Substitutions in a minibinder against an Enterococcus Panacea domain protein

A tryptophan set among helical isoleucines and tyrosines distinguished this site on the antitoxin SocA-like Panacea domain-containing protein from Enterococcus. An 84-residue minibinder lay against it, using its first two helices. All structures and outcomes were computed rather than measured, with each effect judged by comparing predicted interfaces.

Target sequence: MHKPKDVAKWFVANTDVASGSQITPLKIQKLLYYAQAWYLAIYNEPLMDTEFEAWAHGPVVPEVYHGLSDFKYNPVSISAEYFSDAEEVSCEQEVDLLQQIMDIYGIYDGKYLEKLTHQEDPWIQTRGDLPPEARCNEVISREVMKDFYRNMQGE

Starting binder: SEKEKINRRIKKMVAYMIREIGKMIEAMENGDELKRLFLGALRRAIEYFKEQVREFIEEGGDREFLEEALKQLDELEERLAKVQ

Computed backbone of the complex, before any changes:
Amino acid sequence: MHKPKDVAKWFVANTDVASGSQITPLKIQKLLYYAQAWYLAIYNEPLMDTEFEAWAHGPVVPEVYHGLSDFKYNPVSISAEYFSDAEEVSCEQEVDLLQQIMDIYGIYDGKYLEKLTHQEDPWIQTRGDLPPEARCNEVISREVMKDFYRNMQGE
Amino acid sequence: SEKEKINRRIKKMVAYMIREIGKMIEAMENGDELKRLFLGALRRAIEYFKEQVREFIEEGGDREFLEEALKQLDELEERLAKVQ
Repeated sequence: MHKPKDVAKWFVANTDVASGSQITPLKIQKLLYYAQAWYLAIYNEPLMDTEFEAWAHGPVVPEVYHGLSDFKYNPVSISAEYFSDAEEVSCEQEVDLLQQIMDIYGIYDGKYLEKLTHQEDPWIQTRGDLPPEARCNEVISREVMKDFYRNMQGE
Repeated sequence: SEKEKINRRIKKMVAYMIREIGKMIEAMENGDELKRLFLGALRRAIEYFKEQVREFIEEGGDREFLEEALKQLDELEERLAKVQ
């Protein structure tokens, strides 16, 4: 089980900037979310030792948000100080899943991914009756994430 | 002009996304079992992307190009629906 910064560094390292792709703090958060959710759905266990909160801009790992805040809306550098103590993700099953997440979700920018999470039950259910712009620190249930994306496989 | 630059950027992005969606569907058609678990996720993303293209048209984008893009996305959805 990984720290969220380990997986975040993997996504930054594996983004093909030559193709024009960019990886911002917002996009990192959404890729982390989908990596955890689909790993739960497929393998019945968490990929990362972290929780996701249902913020106005979609699911967020607060530690990663604060660690990358200096980048604001700009592409994140692989050489960022935040990544200096990150550990390698090298397990074949984990890397295969991360590659699928990059393939399916990585072509969209962070704003598209944010809107996508707003249409899915894990974020919606956690927000309850809160206005879309309201602050929310509620943790998104791992069971709700697992069940939702497992059911999406049958669609 | 600034409007022309924005429209050019939108057309590049739309063309890129259609091309990448086609590659993902091709991989699924060719038997990528792990990627096939994401069929529903891809279908939902295409539906959402089509809605964004419709909004670009309403905002004064290049109608001829963007309507052709919607037609191509419809074809990709039909192709995706045939993947088992």

That tryptophan, the target's Trp38, formed a hydrophobic surface with Ile42, Ile101, Ile104 and Tyr105, beside a loop carrying Ile107 and Tyr108. Every substitution below was in the binder, and each variant was compared with the parent sequence, meaning the best design up to that point.

1. With tyrosine in place of Leu34, serine in place of Phe38 and lysine in place of Ala45, the modelled interaction became far weaker. Leu34 had rested against the target's Asp96 and Gln100, Ala45 against its Tyr108, and Phe38 across its hydrophobic surface. The variant could not be placed reliably on the target. Losing the phenyl ring was a plausible cause, although the three substitutions could not be separated here.

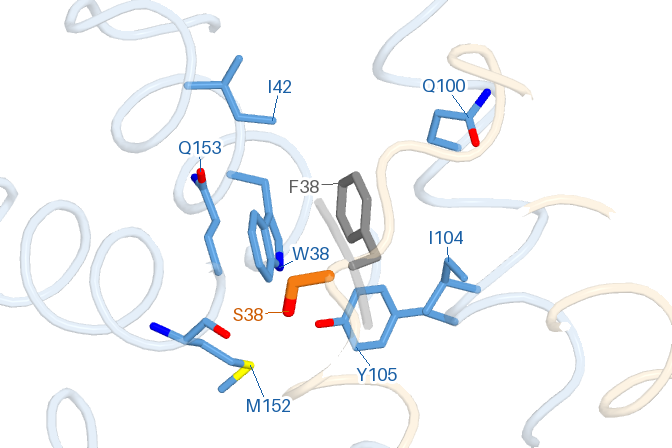
Serine (orange) in place of Phe38 (gray), overlaid on the parent's pose, with target residues including Trp38, Ile42 and Ile104 in blue. Each close-up shows one of several predicted models, with close polar atoms joined by dashes; some don't hold up in repeat predictions, and the text doesn't count them.

2. Tyrosine in place of Ala41, in the second helix, greatly weakened the modelled interaction. The alanine methyl had sat against the target's Trp38. Tyrosine reached its Ile104, Tyr105, Leu116 and Met152 instead, while the binder's Phe38 lost touch with target Ile42 and Tyr105. The ring probably needed more room than the site offered and disturbed the neighbouring packing.

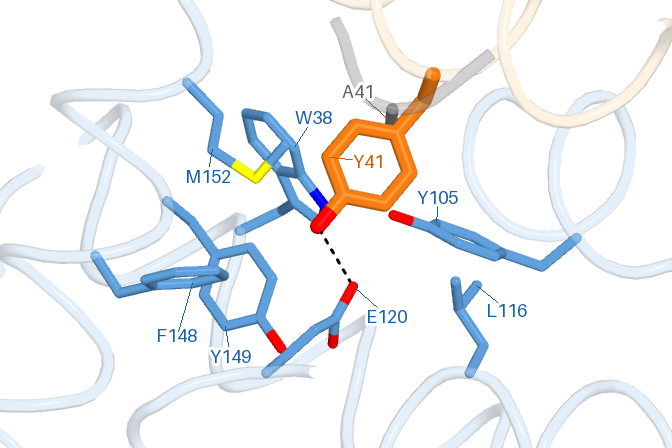
Tyrosine in place of Ala41, with the target's Trp38, Tyr105, Leu116 and Met152.

3. Asparagine in place of Ala45 made the modelled interaction stronger. Both side chains lay against the target's Tyr108, so the local contact did not explain the gain. Elsewhere, binder Tyr16 met target Ile107, binder Met24 met target Asp103, and binder Arg44 formed a salt bridge with target Glu120, although Phe38 left the target's Tyr105. The helices may have settled a little differently. This variant became the parent sequence.

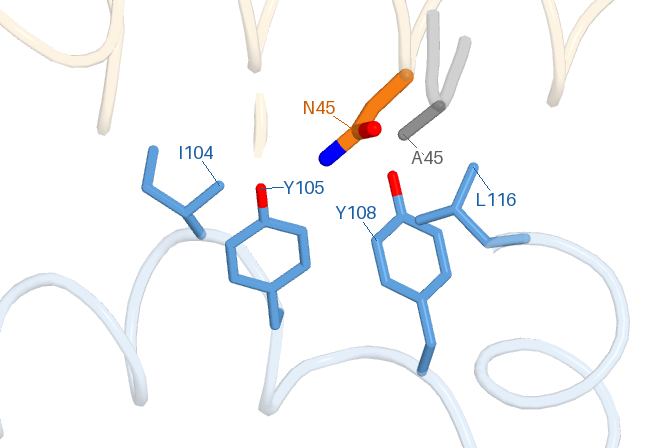
Asparagine in place of Ala45, with the target's Ile104, Tyr105, Tyr108 and Leu116.

4. Leucine in place of Asp32, in a binder loop, gave a weaker modelled interaction. The aspartate had only grazed the target's Gln100, and leucine found no lasting partner. Binder Tyr48 gained contact with target Gln119, but the bridge from Arg44 to target Glu120 disappeared. The effect was probably indirect, perhaps because aspartate better suited the turn leading into the second helix.

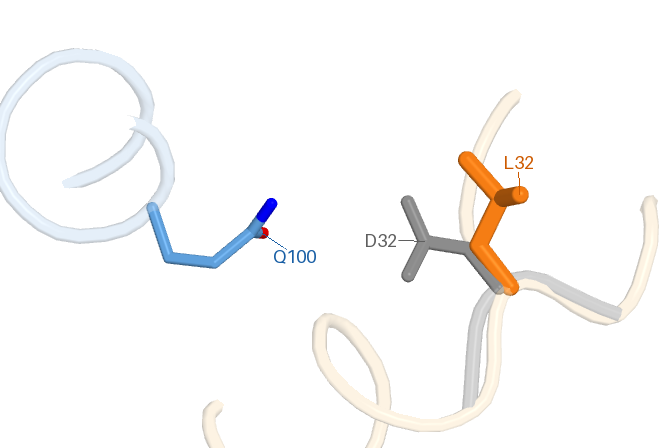
Leucine in place of Asp32, with the target's Gln100.

5. Proline in place of Phe38, threonine in place of Arg44 and glutamine in place of Tyr48 left the modelled interaction much weaker. No dependable arrangement of the complex emerged. In the parent, Phe38 had covered the hydrophobic surface, Arg44 had engaged the target's Gln119, Glu120 and Met152, and Tyr48 its Tyr112, Lys115 and Leu116. Proline lacks the backbone NH needed within a helix and may have added distortion to these losses.

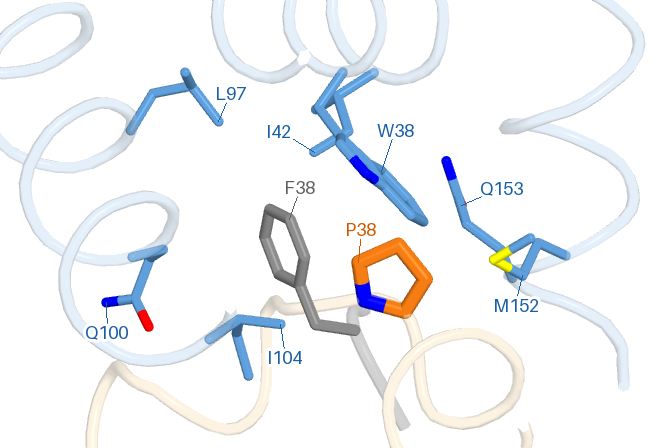
Proline in place of Phe38, overlaid on the parent's pose, with the target's Trp38, Ile42 and Ile104.

6. The next variant had aspartate in place of Glu20, histidine in place of Leu34 and isoleucine in place of Asn45, and its modelled interaction was weaker. Aspartate still touched the target's Ile107, while histidine hydrogen-bonded to its Asp96 but left its Gln100. Isoleucine spread over target Ile104, Tyr105 and Tyr108. Meanwhile, binder Tyr16 and Lys35 lost packing, and Arg44 lost its salt bridge. Those losses may have outweighed the new contacts, but no single substitution could be blamed.

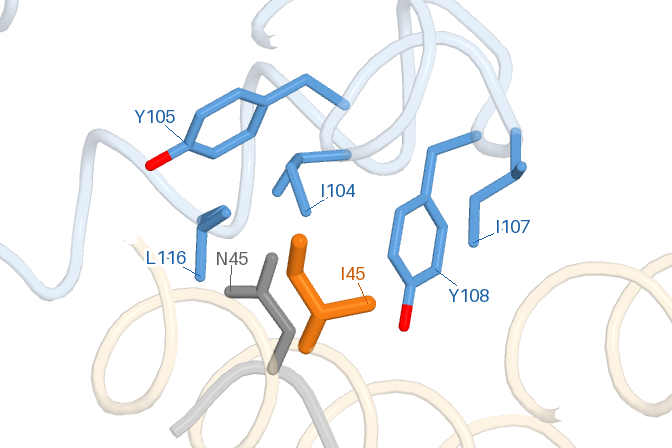
Isoleucine in place of Asn45, with the target's Ile104, Tyr105 and Tyr108.

7. Valine in place of Phe38, on its own, weakened the modelled interaction sharply. The ring had contacted the target's Trp38, Ile42, Gln100, Ile101 and Ile104, and with valine the binder's position became uncertain. Hydrophobicity alone seemed insufficient, since a short, branched side chain could hardly span that surface. Removing the ring could therefore also have accounted for the serine and proline results.

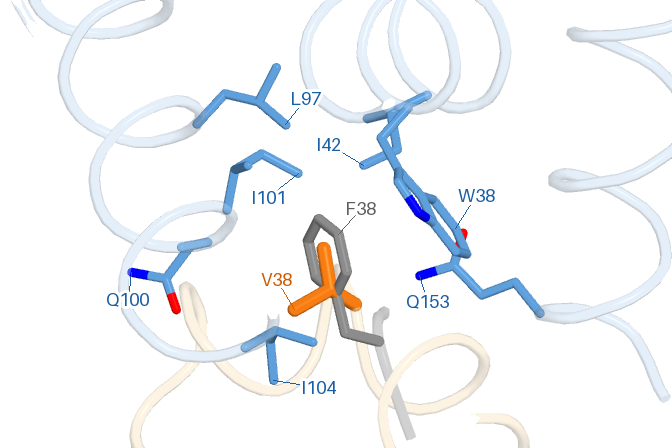
Valine in place of Phe38, with the target's Trp38, Ile42, Ile101 and Ile104.

8. With glutamate in place of Ala41, the modelled interaction got weaker. Glutamate kept the contact with the target's Trp38 and added a hydrogen bond to its Tyr105, but brought a negative charge close to its Glu120. Repulsion and the cost of partly burying a carboxylate probably exceeded the benefit. Taken with the tyrosine variant, this suggested a position suited to something small and uncharged.

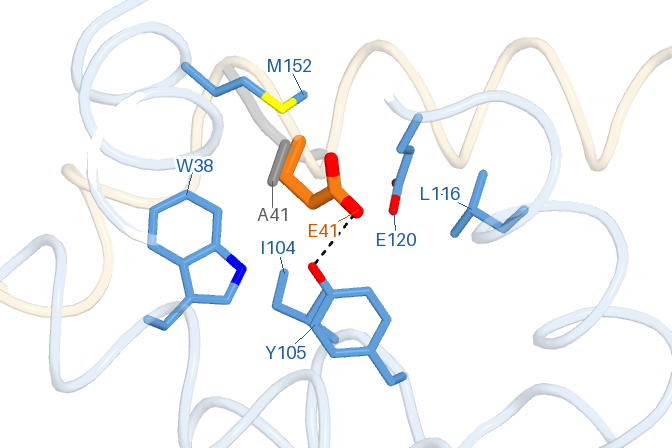
Glutamate in place of Ala41, with the target's Trp38, Tyr105 and Glu120.

9. Arginine in place of Met17, in the first helix, strengthened the modelled interaction. Like methionine, it lay along the target's Ile107 and Tyr108, but it also hydrogen-bonded to the Ile107 backbone. A long side chain with a donor at its tip seemed well matched to a loop, where carbonyls are often free. Binder Asn45 gained a hydrogen bond to the target's Ile104 backbone, while Tyr48 lost target Lys115. The arginine was carried forward.

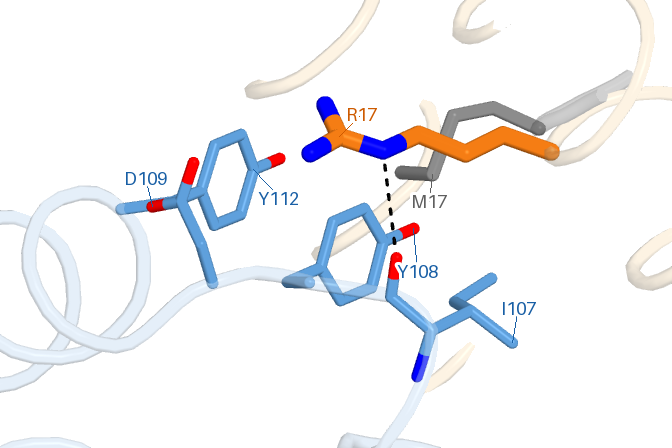
Arginine in place of Met17, with the target's Ile107, Tyr108 and Asp109.

10. Asparagine in place of Met24, lysine in place of Arg44 and methionine in place of Tyr48 together produced a stronger modelled interaction. Asn24 stayed against the target's Asp103 and Ile104 and added a hydrogen bond to the Asp103 backbone. Lys44 gave up arginine's contacts, including the bridge to target Glu120, while the flexible Met48 kept target Tyr112 and Leu116 and picked up Lys115. Salt bridges appeared from binder Arg17 to target Asp109 and from binder Glu55 to target Lys115, and binder Phe49 met target Tyr112. The credit could not be divided, and all three substitutions entered the parent sequence.

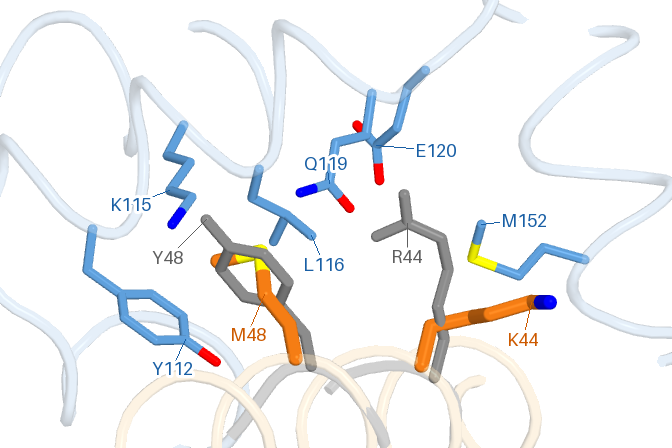
Methionine in place of Tyr48 and lysine in place of Arg44, with the target's Tyr112, Lys115, Leu116 and Glu120.

11. Alanine in place of Lys44 left the modelled interaction essentially unchanged. Neither residue made a persistent contact with the target, so shortening the side chain apparently removed little of value. The parent sequence kept lysine.

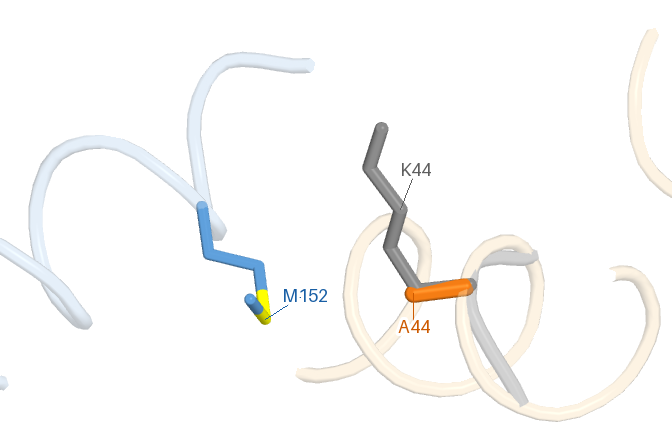
Alanine in place of Lys44, with the target's Met152.

12. Phenylalanine in place of Leu39 made no appreciable difference to the modelled interaction. Leucine had just brushed the target's Glu155, and the ring lay more fully against it. Covering a charged and probably mobile terminal residue seemed to offer little, and leucine stayed.

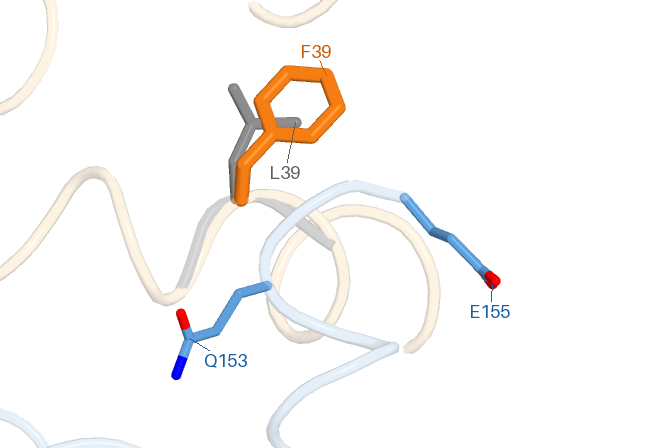
Phenylalanine in place of Leu39, with the target's Gln153 and Glu155.

13. With isoleucine in place of Arg17, glutamine in place of Lys44 and arginine in place of Glu55, the modelled interaction held about level. Isoleucine retained the target's Tyr108 but lost the hydrogen bond and salt bridge to that loop. Gln44 reached target Leu116, and Arg55 put a like charge beside target Lys115 where a salt bridge had been. These mostly unfavorable changes did not explain the even result. None was carried forward.

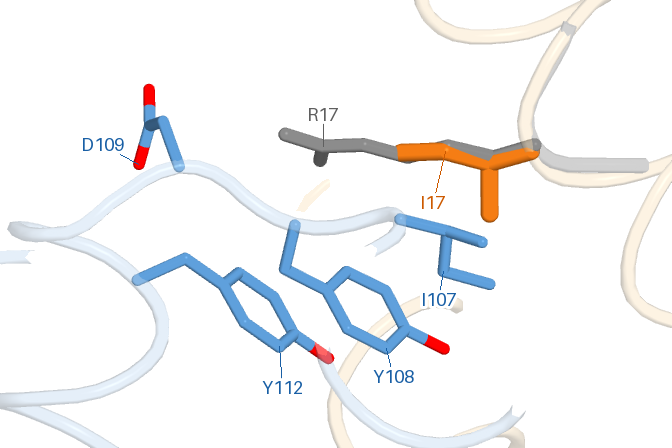
Isoleucine in place of Arg17, with the target's Ile107, Tyr108 and Asp109.

14. Leucine in place of Met48 gave much the same modelled interaction. Both sat against the target's Tyr112, Lys115 and Leu116, suggesting that either medium-sized aliphatic side chain could cover this patch. Methionine remained in the parent sequence.

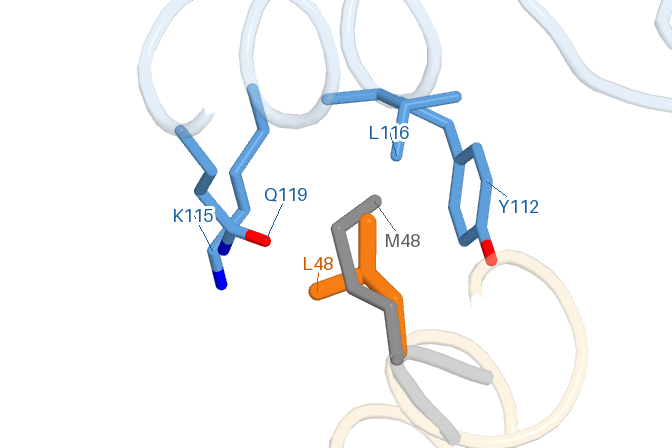
Leucine in place of Met48, with the target's Tyr112, Lys115 and Leu116.

15. Leucine in place of Asn45 scarcely altered the modelled interaction. The hydrogen bond to the target's Ile104 backbone gave way to broader nonpolar contact with its Ile104, Tyr105, Tyr108 and Leu116. Binder Phe38 regained target Tyr105, while Glu55 lost its salt bridge. Added packing apparently balanced the lost polar contacts, and asparagine was retained.

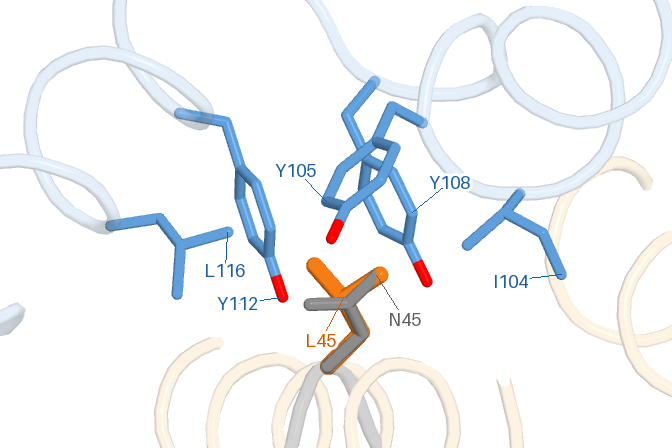
Leucine in place of Asn45, with the target's Ile104, Tyr105, Tyr108 and Leu116.

16. For lysine in place of Leu34, the modelled interaction was about as strong as the parent's. Leucine's packing against the target's Asp96 and Gln100 was exchanged for a salt bridge to that aspartate. This polar edge seemed to accept either arrangement, and the substitution was not kept.

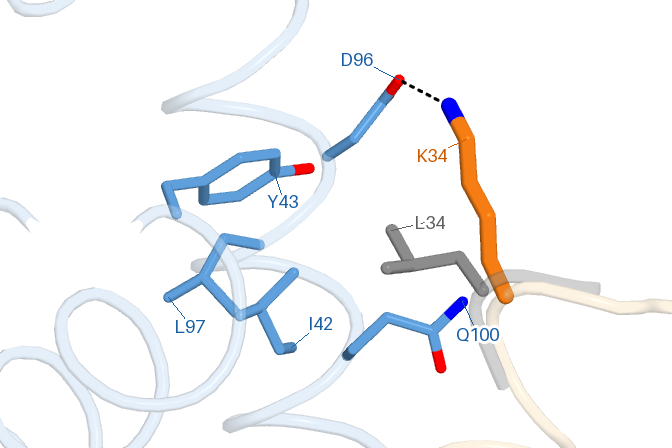
Lysine in place of Leu34, with the target's Asp96, Leu97 and Gln100.

The best design overall was variant 10, whose modelled interaction was far stronger than that of the starting binder. It differed from the start by carrying Arg17, Asn24, Lys44, Asn45 and Met48, and its interface was predicted with confidence.

Final binder: SEKEKINRRIKKMVAYRIREIGKNIEAMENGDELKRLFLGALRKNIEMFKEQVREFIEEGGDREFLEEALKQLDELEERLAKVQ

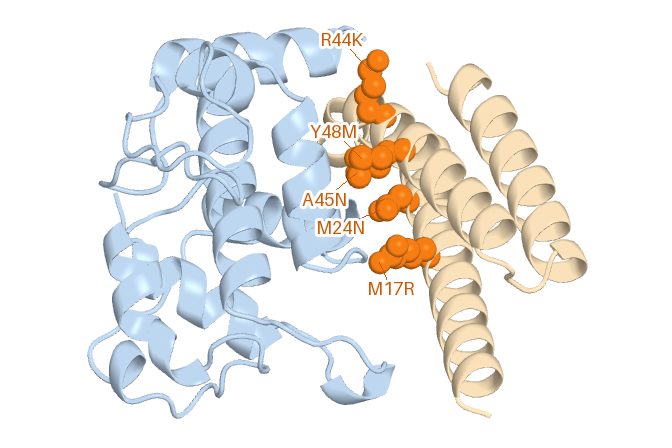
The final complex, with the target in pale blue, the binder in pale orange and side chains that differ from the start as orange spheres.

Above all, the predictions favored a second helix presenting a large aromatic side chain at binder position 38 and a small one at 41, here phenylalanine and alanine, to the surface around the target's Trp38. Further along, position 45 did better with asparagine than alanine, and leucine later matched asparagine. Methionine or leucine at 48 suited the target's Tyr112 and Leu116. On the first helix, the predictions preferred arginine to methionine at 17, facing the target's loop, although isoleucine was tolerated in one combination. The binder's Asn24 also bonded to the target backbone, but its contribution was never isolated.

Binder positions 34, 39 and 44 allowed some latitude in the final design. The predictions argued against shrinking Phe38, putting bulk or negative charge at 41, and placing leucine at loop position 32.